# Fitting a minibinder to a GYD domain-containing protein

The binder covered a patch where helices of the target, a GYD domain-containing protein, met a loop and a strand. The middle of this surface was largely nonpolar, while the loop and strand offered backbone groups for hydrogen bonding, and charged side chains lay around the rim.

Target sequence: MATYVTLVKFTSEGLKSIGDFGKEWEEGAKRVAQMGIKTIGAYGLLGPYNMMFIYEAPDEKAAASVPLSFSSRKGGAQMEPWTAIPLEEFVKLTGRLKG

Starting binder, 94 residues: SAVDFNNLDSEEDVARAGNLLKQARRVAEQLARQRGRPVSLEDVVDLLDYVLEHQGADIVSFLESFIAKVKEDTPENREVKRLAEELLRVARRQ

Here is the predicted structure of the unmutated complex.
């Protein structure tokens, strides 16, 4: 199991129908749970992205399916999956660069 | 509500399918970019097939139904129909 982050940016159409967000989230959450996705957390963001969620998935294909499981009928969001490096591993990488 | 992606019965279902297609392309492009390589139509087919299989749907059936039912009334719909047709050709060669 590896950790992934999906960043979400609402489109103009998504913002017009933002009231539907809760239902679309519930439906998507059920679909990803059926795929073996373990949600670690989900947050609204105040910045250039509007939402993020952090999850564990068995492989990259499963992780990449998460954005597709939240596709709305109106195309209300654009989603970007990112692979996450655990902090301990990331620290080891930065230490090698400093010698 | 659940959508039968093997047979799209409503305008709402067709719209949801179109959004799934666009998102699959966007996600495949993002992953290819993270790996420093160009995206292929096979990348998009692989991702879409995976998601559809987990929802009890066959990718060929999904694409055929969408192509048959999408209206060509906007530039966006025409573009996504062309994408679906390209993906169908790839999916059938598999």
């Amino acid at each position: 199991m590896a950790t992934y982050v999906t960043l979400v940016k609402f489109t103009s159409e998504g913002l017009k129908s933002i009231g539907d967000f809760g239902k679309e989230w519930e439906e998507g959450a059920k679909r990803v749970a059926q795929m073996g996705i373990k949600t670690i957390g989900a947050y609204g963001l105040l910045g250039p992205y509007n939402m993020m969620f952090i999850y564990e998935a068995p492989d990259e294909k499963a992780a990449a399916s998460v954005p597709l499981s939240f596709s709305s009928r109106k195309g209300g969001a654009q989603m970007e999956p990112w692979t996450a490096i655990p902090l301990e591993e990331f620290v080891k990488l930065t230490g090698r660069l400093k010698g | 509500s659940a959508v039968d992606f093997n047979n799209l019965d409503s305008e709402e279902d067709v719209a949801r399918a179109g959004n799934l297609l666009k998102q699959a392309r966007r996600v495949a492009e993002q992953l290819a970019r993270q790996r420093g390589r160009p995206v292929s139509l096979e990348d998009v087919v692989d991702l879409l097939d995976y998601v559809l299989e987990h929802q009890g749907a066959d990718i060929v059936s999904f694409l055929e139904s969408f192509i048959a039912k999408v209206k060509e009334d906007t530039p966006e719909n025409r573009e996504v129909k062309r994408l679906a047709e390209e993906l169908l050709r790839v999916a059938r060669r598999q």

Helix 1 of the binder ran from the target's loop at S72 and R73, across A64, P67 and L68, to the strand residues P81 and W82. Helix 2 lay alongside it and reached the target's M35. All structures and effects described here came from computation, not experiment. Each mutant was made from the best design so far, the incumbent, and compared with it.

## Helix 1 and the far end of helix 2

The first mutant combined A to V at position 24 with L to F at position 31, both in helix 1. Its complex with the target was predicted to be about as tight as the incumbent's. Valine touched the target's L68, as alanine had. At position 31, leucine had reached only the target's P81, whereas the larger ring also met Y4, E60 and A64. Nearby, binder L20 lost its contact with target L68. The wider reach brought no net benefit, and the starting design stayed.

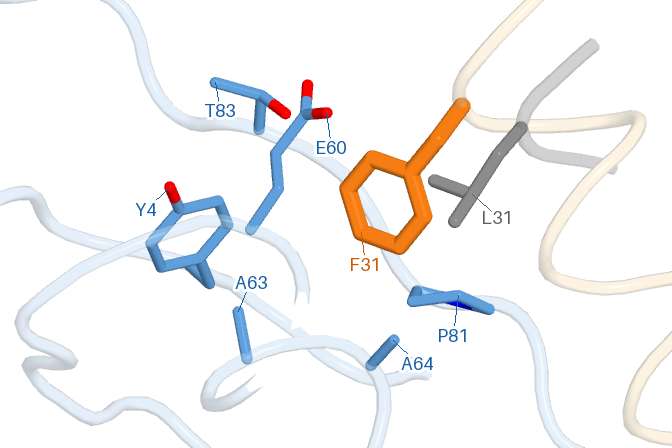
L to F at position 31 is shown with the old side chain in gray, the new one in orange, and target residues including Y4, E60, A64 and P81 in blue. In every panel, a dashed line is a polar contact in that particular model; only those that persist from model to model count as bonds in the text.

The next mutant paired L to F at position 31 with Q to F at position 55, in helix 2. As I read the prediction, this was a gain for binding. Binder F31 again lay against the target's Y4, E60, A64 and P81. At position 55, glutamine had only grazed the target's R31, while phenylalanine rested on both R31 and S69. Binder Q23 also gained a hydrogen bond to the backbone of target A77. The rings may have buried more surface, though neither could be credited alone. Both swaps were carried forward.

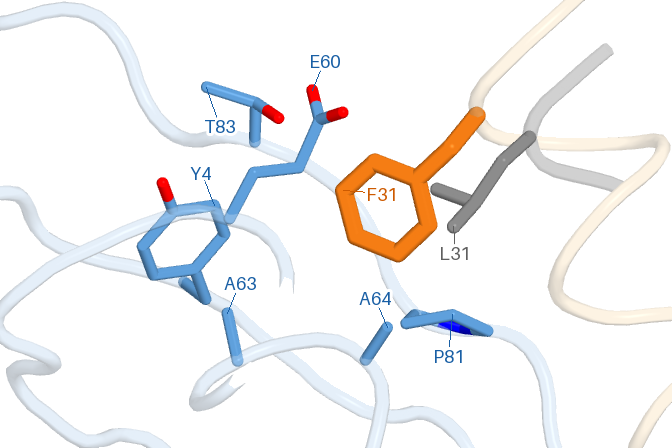
L to F at position 31 is shown among target residues Y4, E60, A63, A64, P81 and T83.

For R to K at position 16 with Q to L at position 34, toward opposite ends of helix 1, the computed binding verdict was strongly unfavorable. Binder R16 had leaned on the target's S72 and R73, and binder Q34 had hydrogen-bonded to target T83 and the backbone of P81. The mutant could not be placed reliably on the target, so its contacts were unknown. Leucine has no side-chain hydrogen bonds to offer, and lysine lacks arginine's broad, flat tip, so either swap might have mattered. Neither was kept.

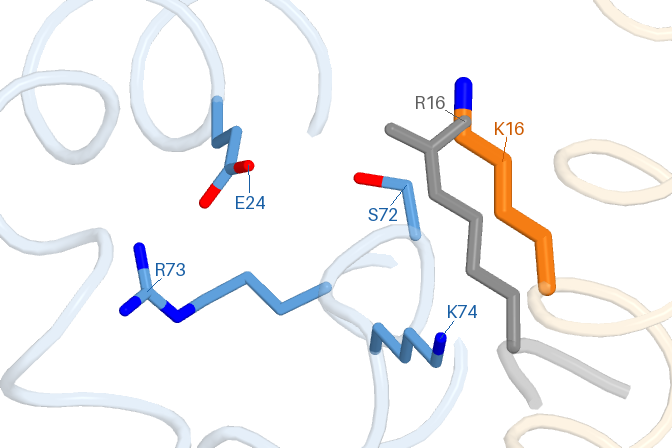
R to K at position 16 is shown with target residues E24, S72, R73 and K74.

Once Q to N at position 23 and H to Y at position 54 were in the sequence, predicted affinity was higher. In helix 1, glutamine had touched the target's S71 and bonded to the backbone of A77. Asparagine kept both contacts, settled against target M79, and added hydrogen bonds to S71 and the M79 backbone. Being one carbon shorter apparently placed its amide well beside the strand. In helix 2, histidine had met only the target's M35, while tyrosine covered its R31 and Q34 as well. The two swaps entered the incumbent together, their separate shares unknown.

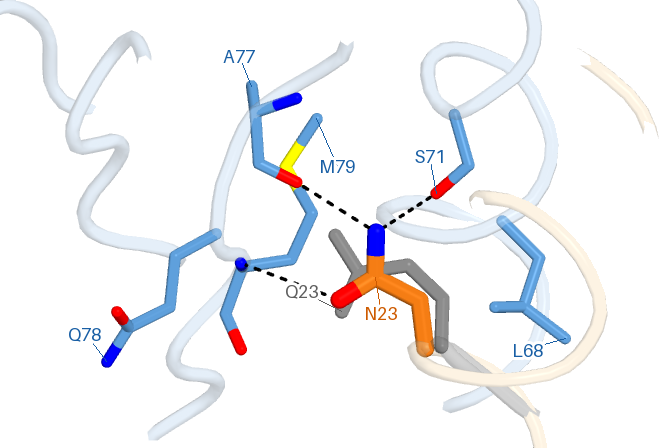
Q to N at position 23 is shown beside target residues L68, S71, A77, Q78 and M79.

F to Q at position 55, applied alone, yielded a binder modelled as equivalent to the incumbent. The ring had been touching the target's R31, S69 and S72, and the restored glutamine retained only R31. Those extra contacts therefore seemed to be worth little in this background, although F55 had arrived in a winning pair. The incumbent kept its phenylalanine.

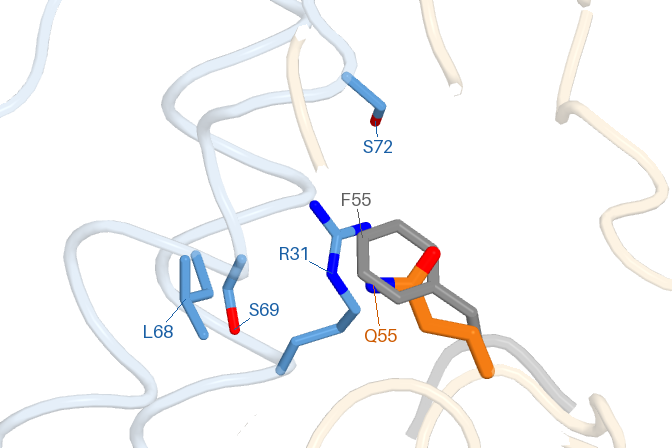
F to Q at position 55 is shown near target residues R31, L68, S69 and S72.

## The target's loop and nonpolar center

With R to Q at position 16 and D to L at position 46 in place, the binder appeared in the prediction to underperform the incumbent. Arginine had hydrogen-bonded to the backbone of target S72 and lain against S72 and K74. Glutamine merely touched S72. Position 46, in helix 2, made no lasting target contact with either residue. The reduced hold on the loop was the more visible explanation, but replacing a charge with leucine could also have affected the binder itself. Both swaps were dropped.

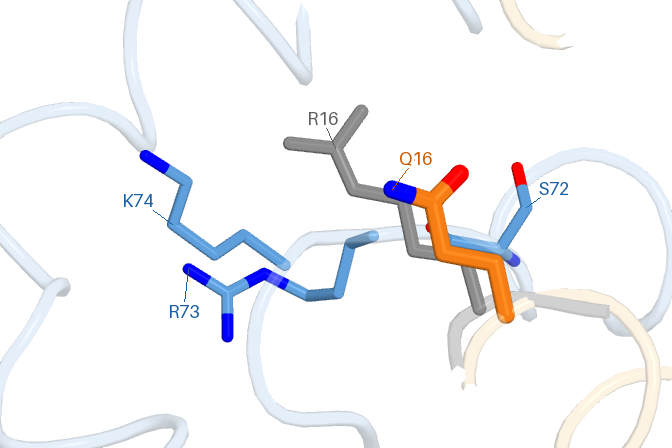
R to Q at position 16 is shown against the target loop residues S72, R73 and K74.

Next came V to L at position 27 and Q to V at position 30, both in helix 1. This complex was predicted to be far less tight than the incumbent's. Binder V27 had nestled among the target's A64, P67 and P81, and binder Q30 had touched P81 and bonded to its backbone. No trustworthy arrangement emerged for the mutant. Leucine may have crowded a site sized for valine, and valine at 30 could not supply the amide's hydrogen bond, but these remained inferences. The incumbent stood.

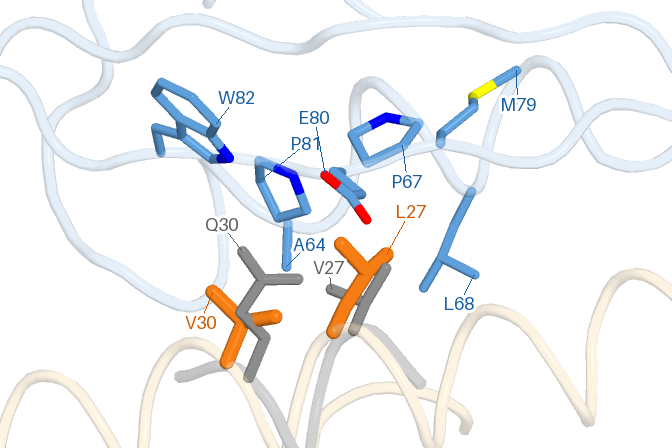
V to L at position 27 and Q to V at position 30 are shown with target residues including A64, P67, E80 and P81.

L to Q at position 47, in helix 2, was by my reading a predicted gain for binding. Leucine had contacted the target's A64 and L68, whereas glutamine touched only A64. Elsewhere, binder V27 gained target L68, and binder Q34 picked up target W82 and a hydrogen bond to the P81 backbone. Because this swap stood alone, the credit was its own, yet its local contacts did not explain the gain. It may have let helix 1 seat itself better. Q47 was carried forward.

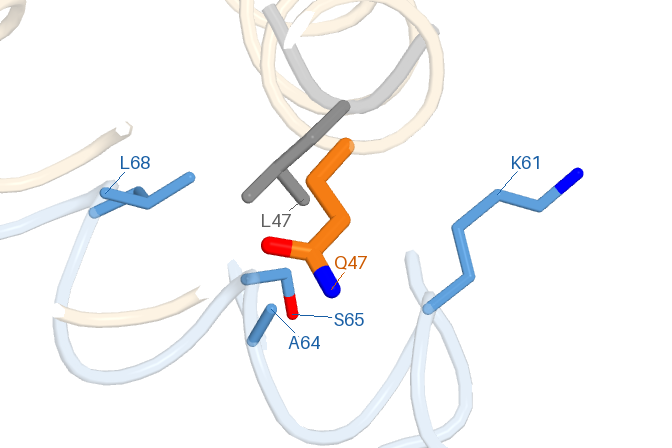
L to Q at position 47 is shown beside target residues K61, A64, S65 and L68.

For R to L at position 16 together with F to Y at position 31, the modelled verdict on binding was heavily unfavorable. Leucine touched the target's S72 and R73 but gave up arginine's backbone hydrogen bond and its contact with K74. Tyrosine kept the ring's target neighbors except A63, and binder Q30 lost its bond to the target's P81 backbone. A hydroxyl is costly to bury without a partner, so it might have compounded the loss at the loop. The pair was set aside.

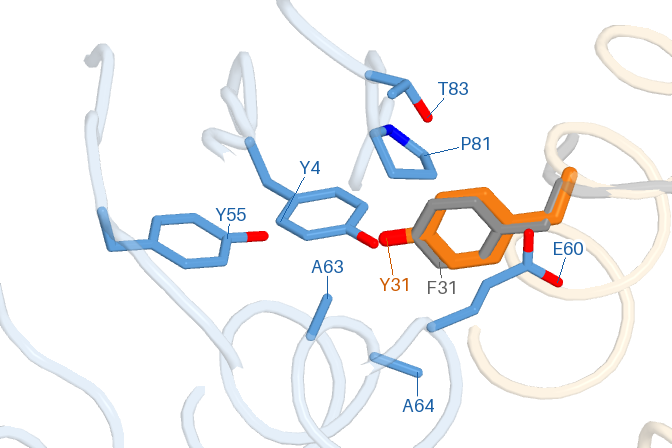
F to Y at position 31 is shown among target residues including Y4, Y55, E60, A63 and P81.

Once V to E at position 27 and D to Y at position 46 were introduced, expected affinity was far lower. Valine had been surrounded by the target's A64, P67, L68 and P81, while aspartate had only brushed K61. The mutant had no dependable docked structure. A carboxylate in that nonpolar site would have to shed water with little compensation, which made position 27 the likelier cause, although the tyrosine was not tested separately. Neither swap was retained.

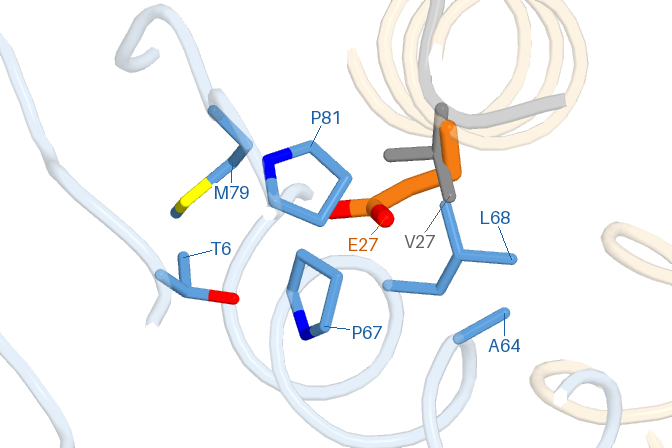
V to E at position 27 is laid onto the earlier design's pose, with target residues including A64, P67, L68 and P81.

## The rim of the interface and beyond

V to L at position 39, in a binder loop, and P to E at position 75, in helix 4, together yielded a binder predicted to be tighter. Neither position held a steady contact with the target before or after, so the contacts offered no explanation. A change in the binder's own packing or helix formation was conceivable. Both swaps joined the incumbent.

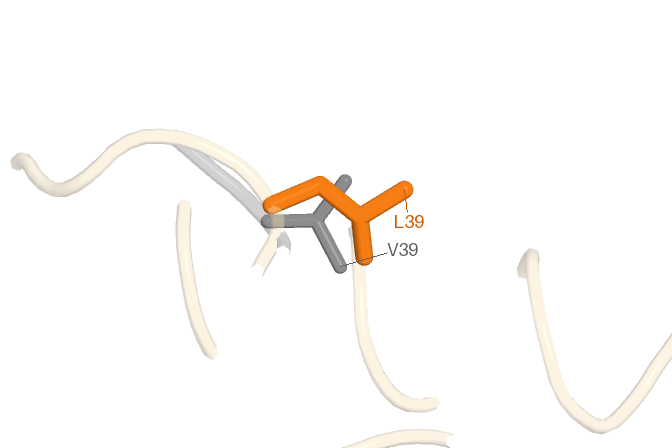
V to L at position 39 is shown, with no target residue close enough to draw.

With R to K at position 78 and E to K at position 85, the modelled binder appeared to match the incumbent. Both positions lay in helix 4, and neither engaged the target in either form. One swap preserved a charge and the other reversed one, with little combined effect, plausibly because they were outside the interface. They were not adopted.

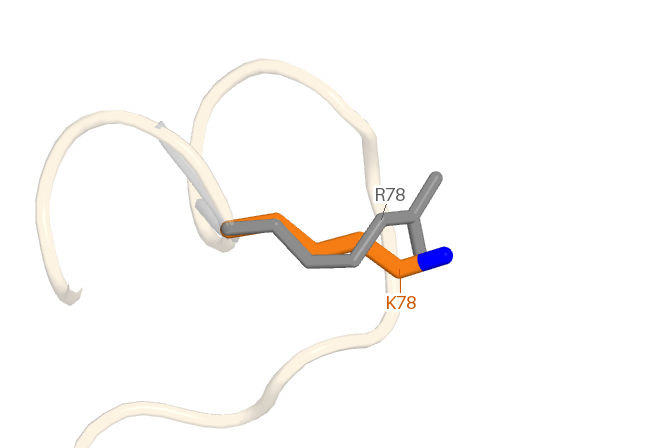
R to K at position 78 is shown in the binder, with no target residue within drawing range.

Another mutant joined F to Q at position 55 to E to K at position 85. Its complex was computed to be about as tight as the incumbent's. Glutamine only skimmed the target's R31 and S69, on which the ring had rested, and position 85 stayed out of contact. This again suggested that an aromatic residue at 55 was optional. The incumbent was unchanged.

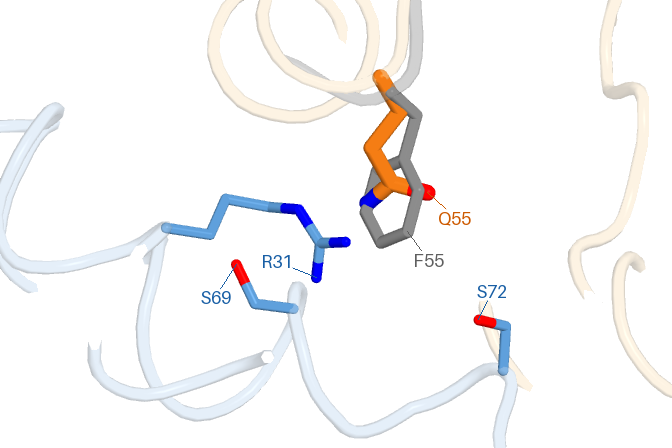
F to Q at position 55 is shown with target residues R31, S69 and S72.

R to K at position 78 was then tried alone and was, as I read the prediction, a non-event for binding. Neither side chain made steady contact with the target. Exchanging one positive residue for another at this site seemed to matter little, and binder R78 remained.

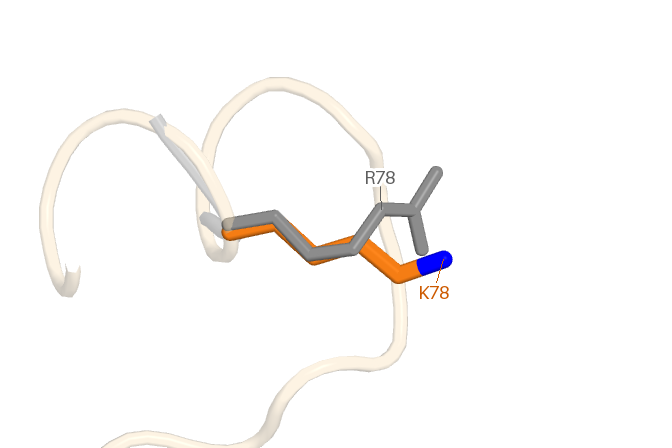
R to K at position 78 is shown without target residues, none being near enough to include.

## The polar borders of the patch

Looking at N to S at position 23 with R to E at position 26, both in helix 1, the predicted binding verdict was unfavorable. Serine preserved the hydrogen bond to target S71 but lost asparagine's packing and its bonds to the A77 and M79 backbone. Glutamate gave up the contact arginine had made with target Q78. Both swaps thus withdrew contacts from the strand, and serine was probably too short to span the groups that asparagine had linked. Neither was kept.

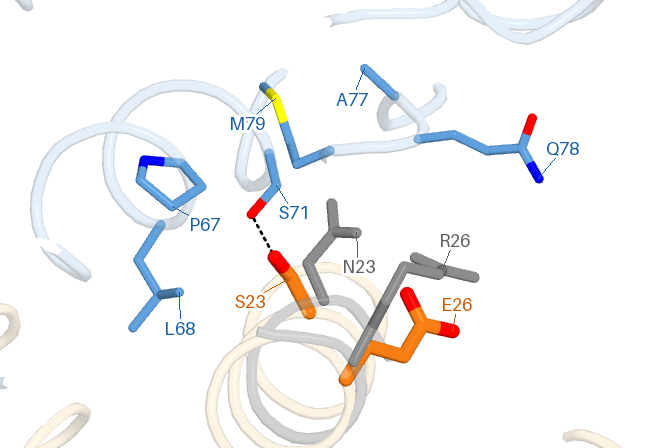
N to S at position 23 and R to E at position 26 are shown with target residues including S71, A77, Q78 and M79.

Once R to E at position 16 and R to E at position 35 were in helix 1, computed affinity was lower. Binder E16 touched the target's R73 in place of arginine's contacts with S72 and K74, including the backbone hydrogen bond. Binder R35 had formed a salt bridge with target E60, whereas E35 scarcely reached T83. Binder R37 took up a bridge to E60, evidently without making up the difference. Although the target's loop was positively charged, the acid placed beside it formed no salt bridge. Both arginines stayed.

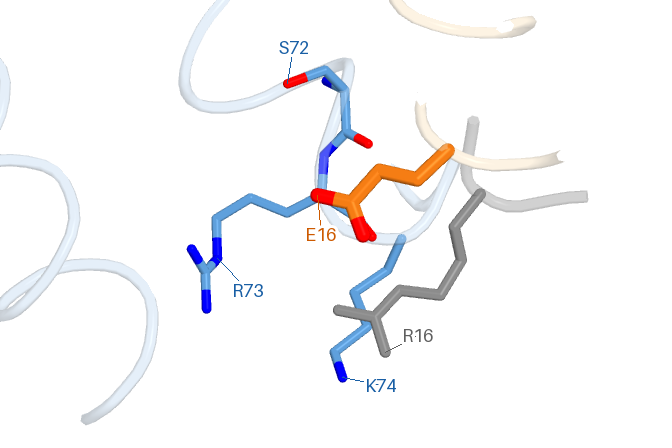
R to E at position 16 is shown next to target residues S72, R73 and K74.

N to L at position 19, in helix 1, and Y to Q at position 54, in helix 2, yielded a binder predicted to be much looser. Leucine touched the target's G76, as asparagine had. Glutamine retained the target's R31 and M35 but no longer reached its Q34. Around position 19, binder F5 lost target S72, binder R16 lost target K74, and binder N23 lost its bond to the target's M79 backbone. The damage may therefore have come from both a disturbed loop contact and the missing ring. The pair was discarded.

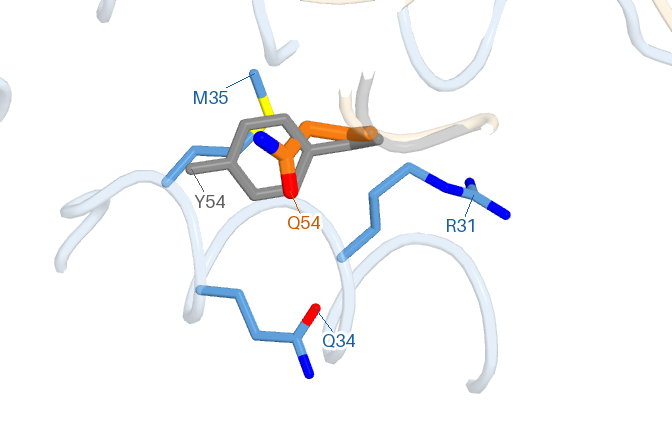
Y to Q at position 54 is shown against target residues R31, Q34 and M35.

## The interface as a whole

The best design overall was the incumbent established by the swaps at positions 39 and 75. It differed from the start by N23, F31, L39, Q47, Y54, F55 and E75. It was predicted to bind far better than the starting design, and its interface was modelled with confidence.

Final sequence: SAVDFNNLDSEEDVARAGNLLKNARRVAEQFARQRGRPLSLEDVVDQLDYVLEYFGADIVSFLESFIAKVKEDTEENREVKRLAEELLRVARRQ

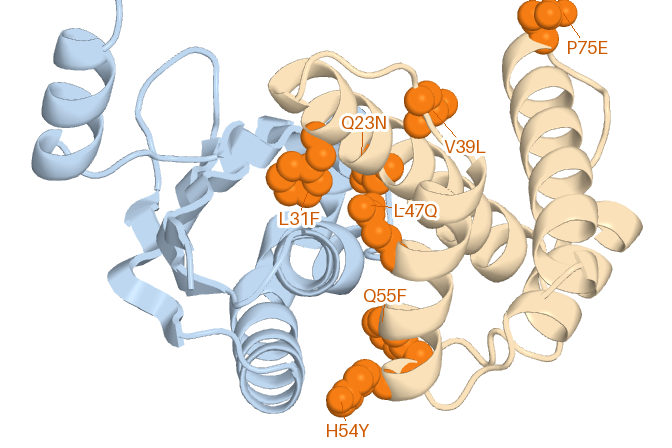
The whole final complex is shown with the target in pale blue, the binder in pale orange, and the side chains that differ from the start as orange spheres.

The predictions favored a binder whose helix 1 combined nonpolar packing with hydrogen bonds to the target's backbone. A compact valine at 27 fitted among the target's A64, P67, L68 and P81, and phenylalanine at 31 extended toward Y4. Around them, arginine at 16 held the target's loop, asparagine at 23 linked target S71 to the strand, glutamines at 30 and 34 bonded near target P81, and arginine at 35 paired with target E60. On helix 2, the predictions favored glutamine over leucine at 47 and designs carrying tyrosine at 54, while position 55 accepted either phenylalanine or glutamine. Binder L39 and E75 helped as a pair without steadily touching the target.

The predictions disfavored mutants that replaced binder R16, put a larger or charged residue at 27, added a hydroxyl at 31, removed the ring at 54, reversed the charge at 26 or 35, or gave up the amides at 19, 23, 30 or 34. Each of those warnings came from a double swap, so it applied more firmly to the pair than to either position alone.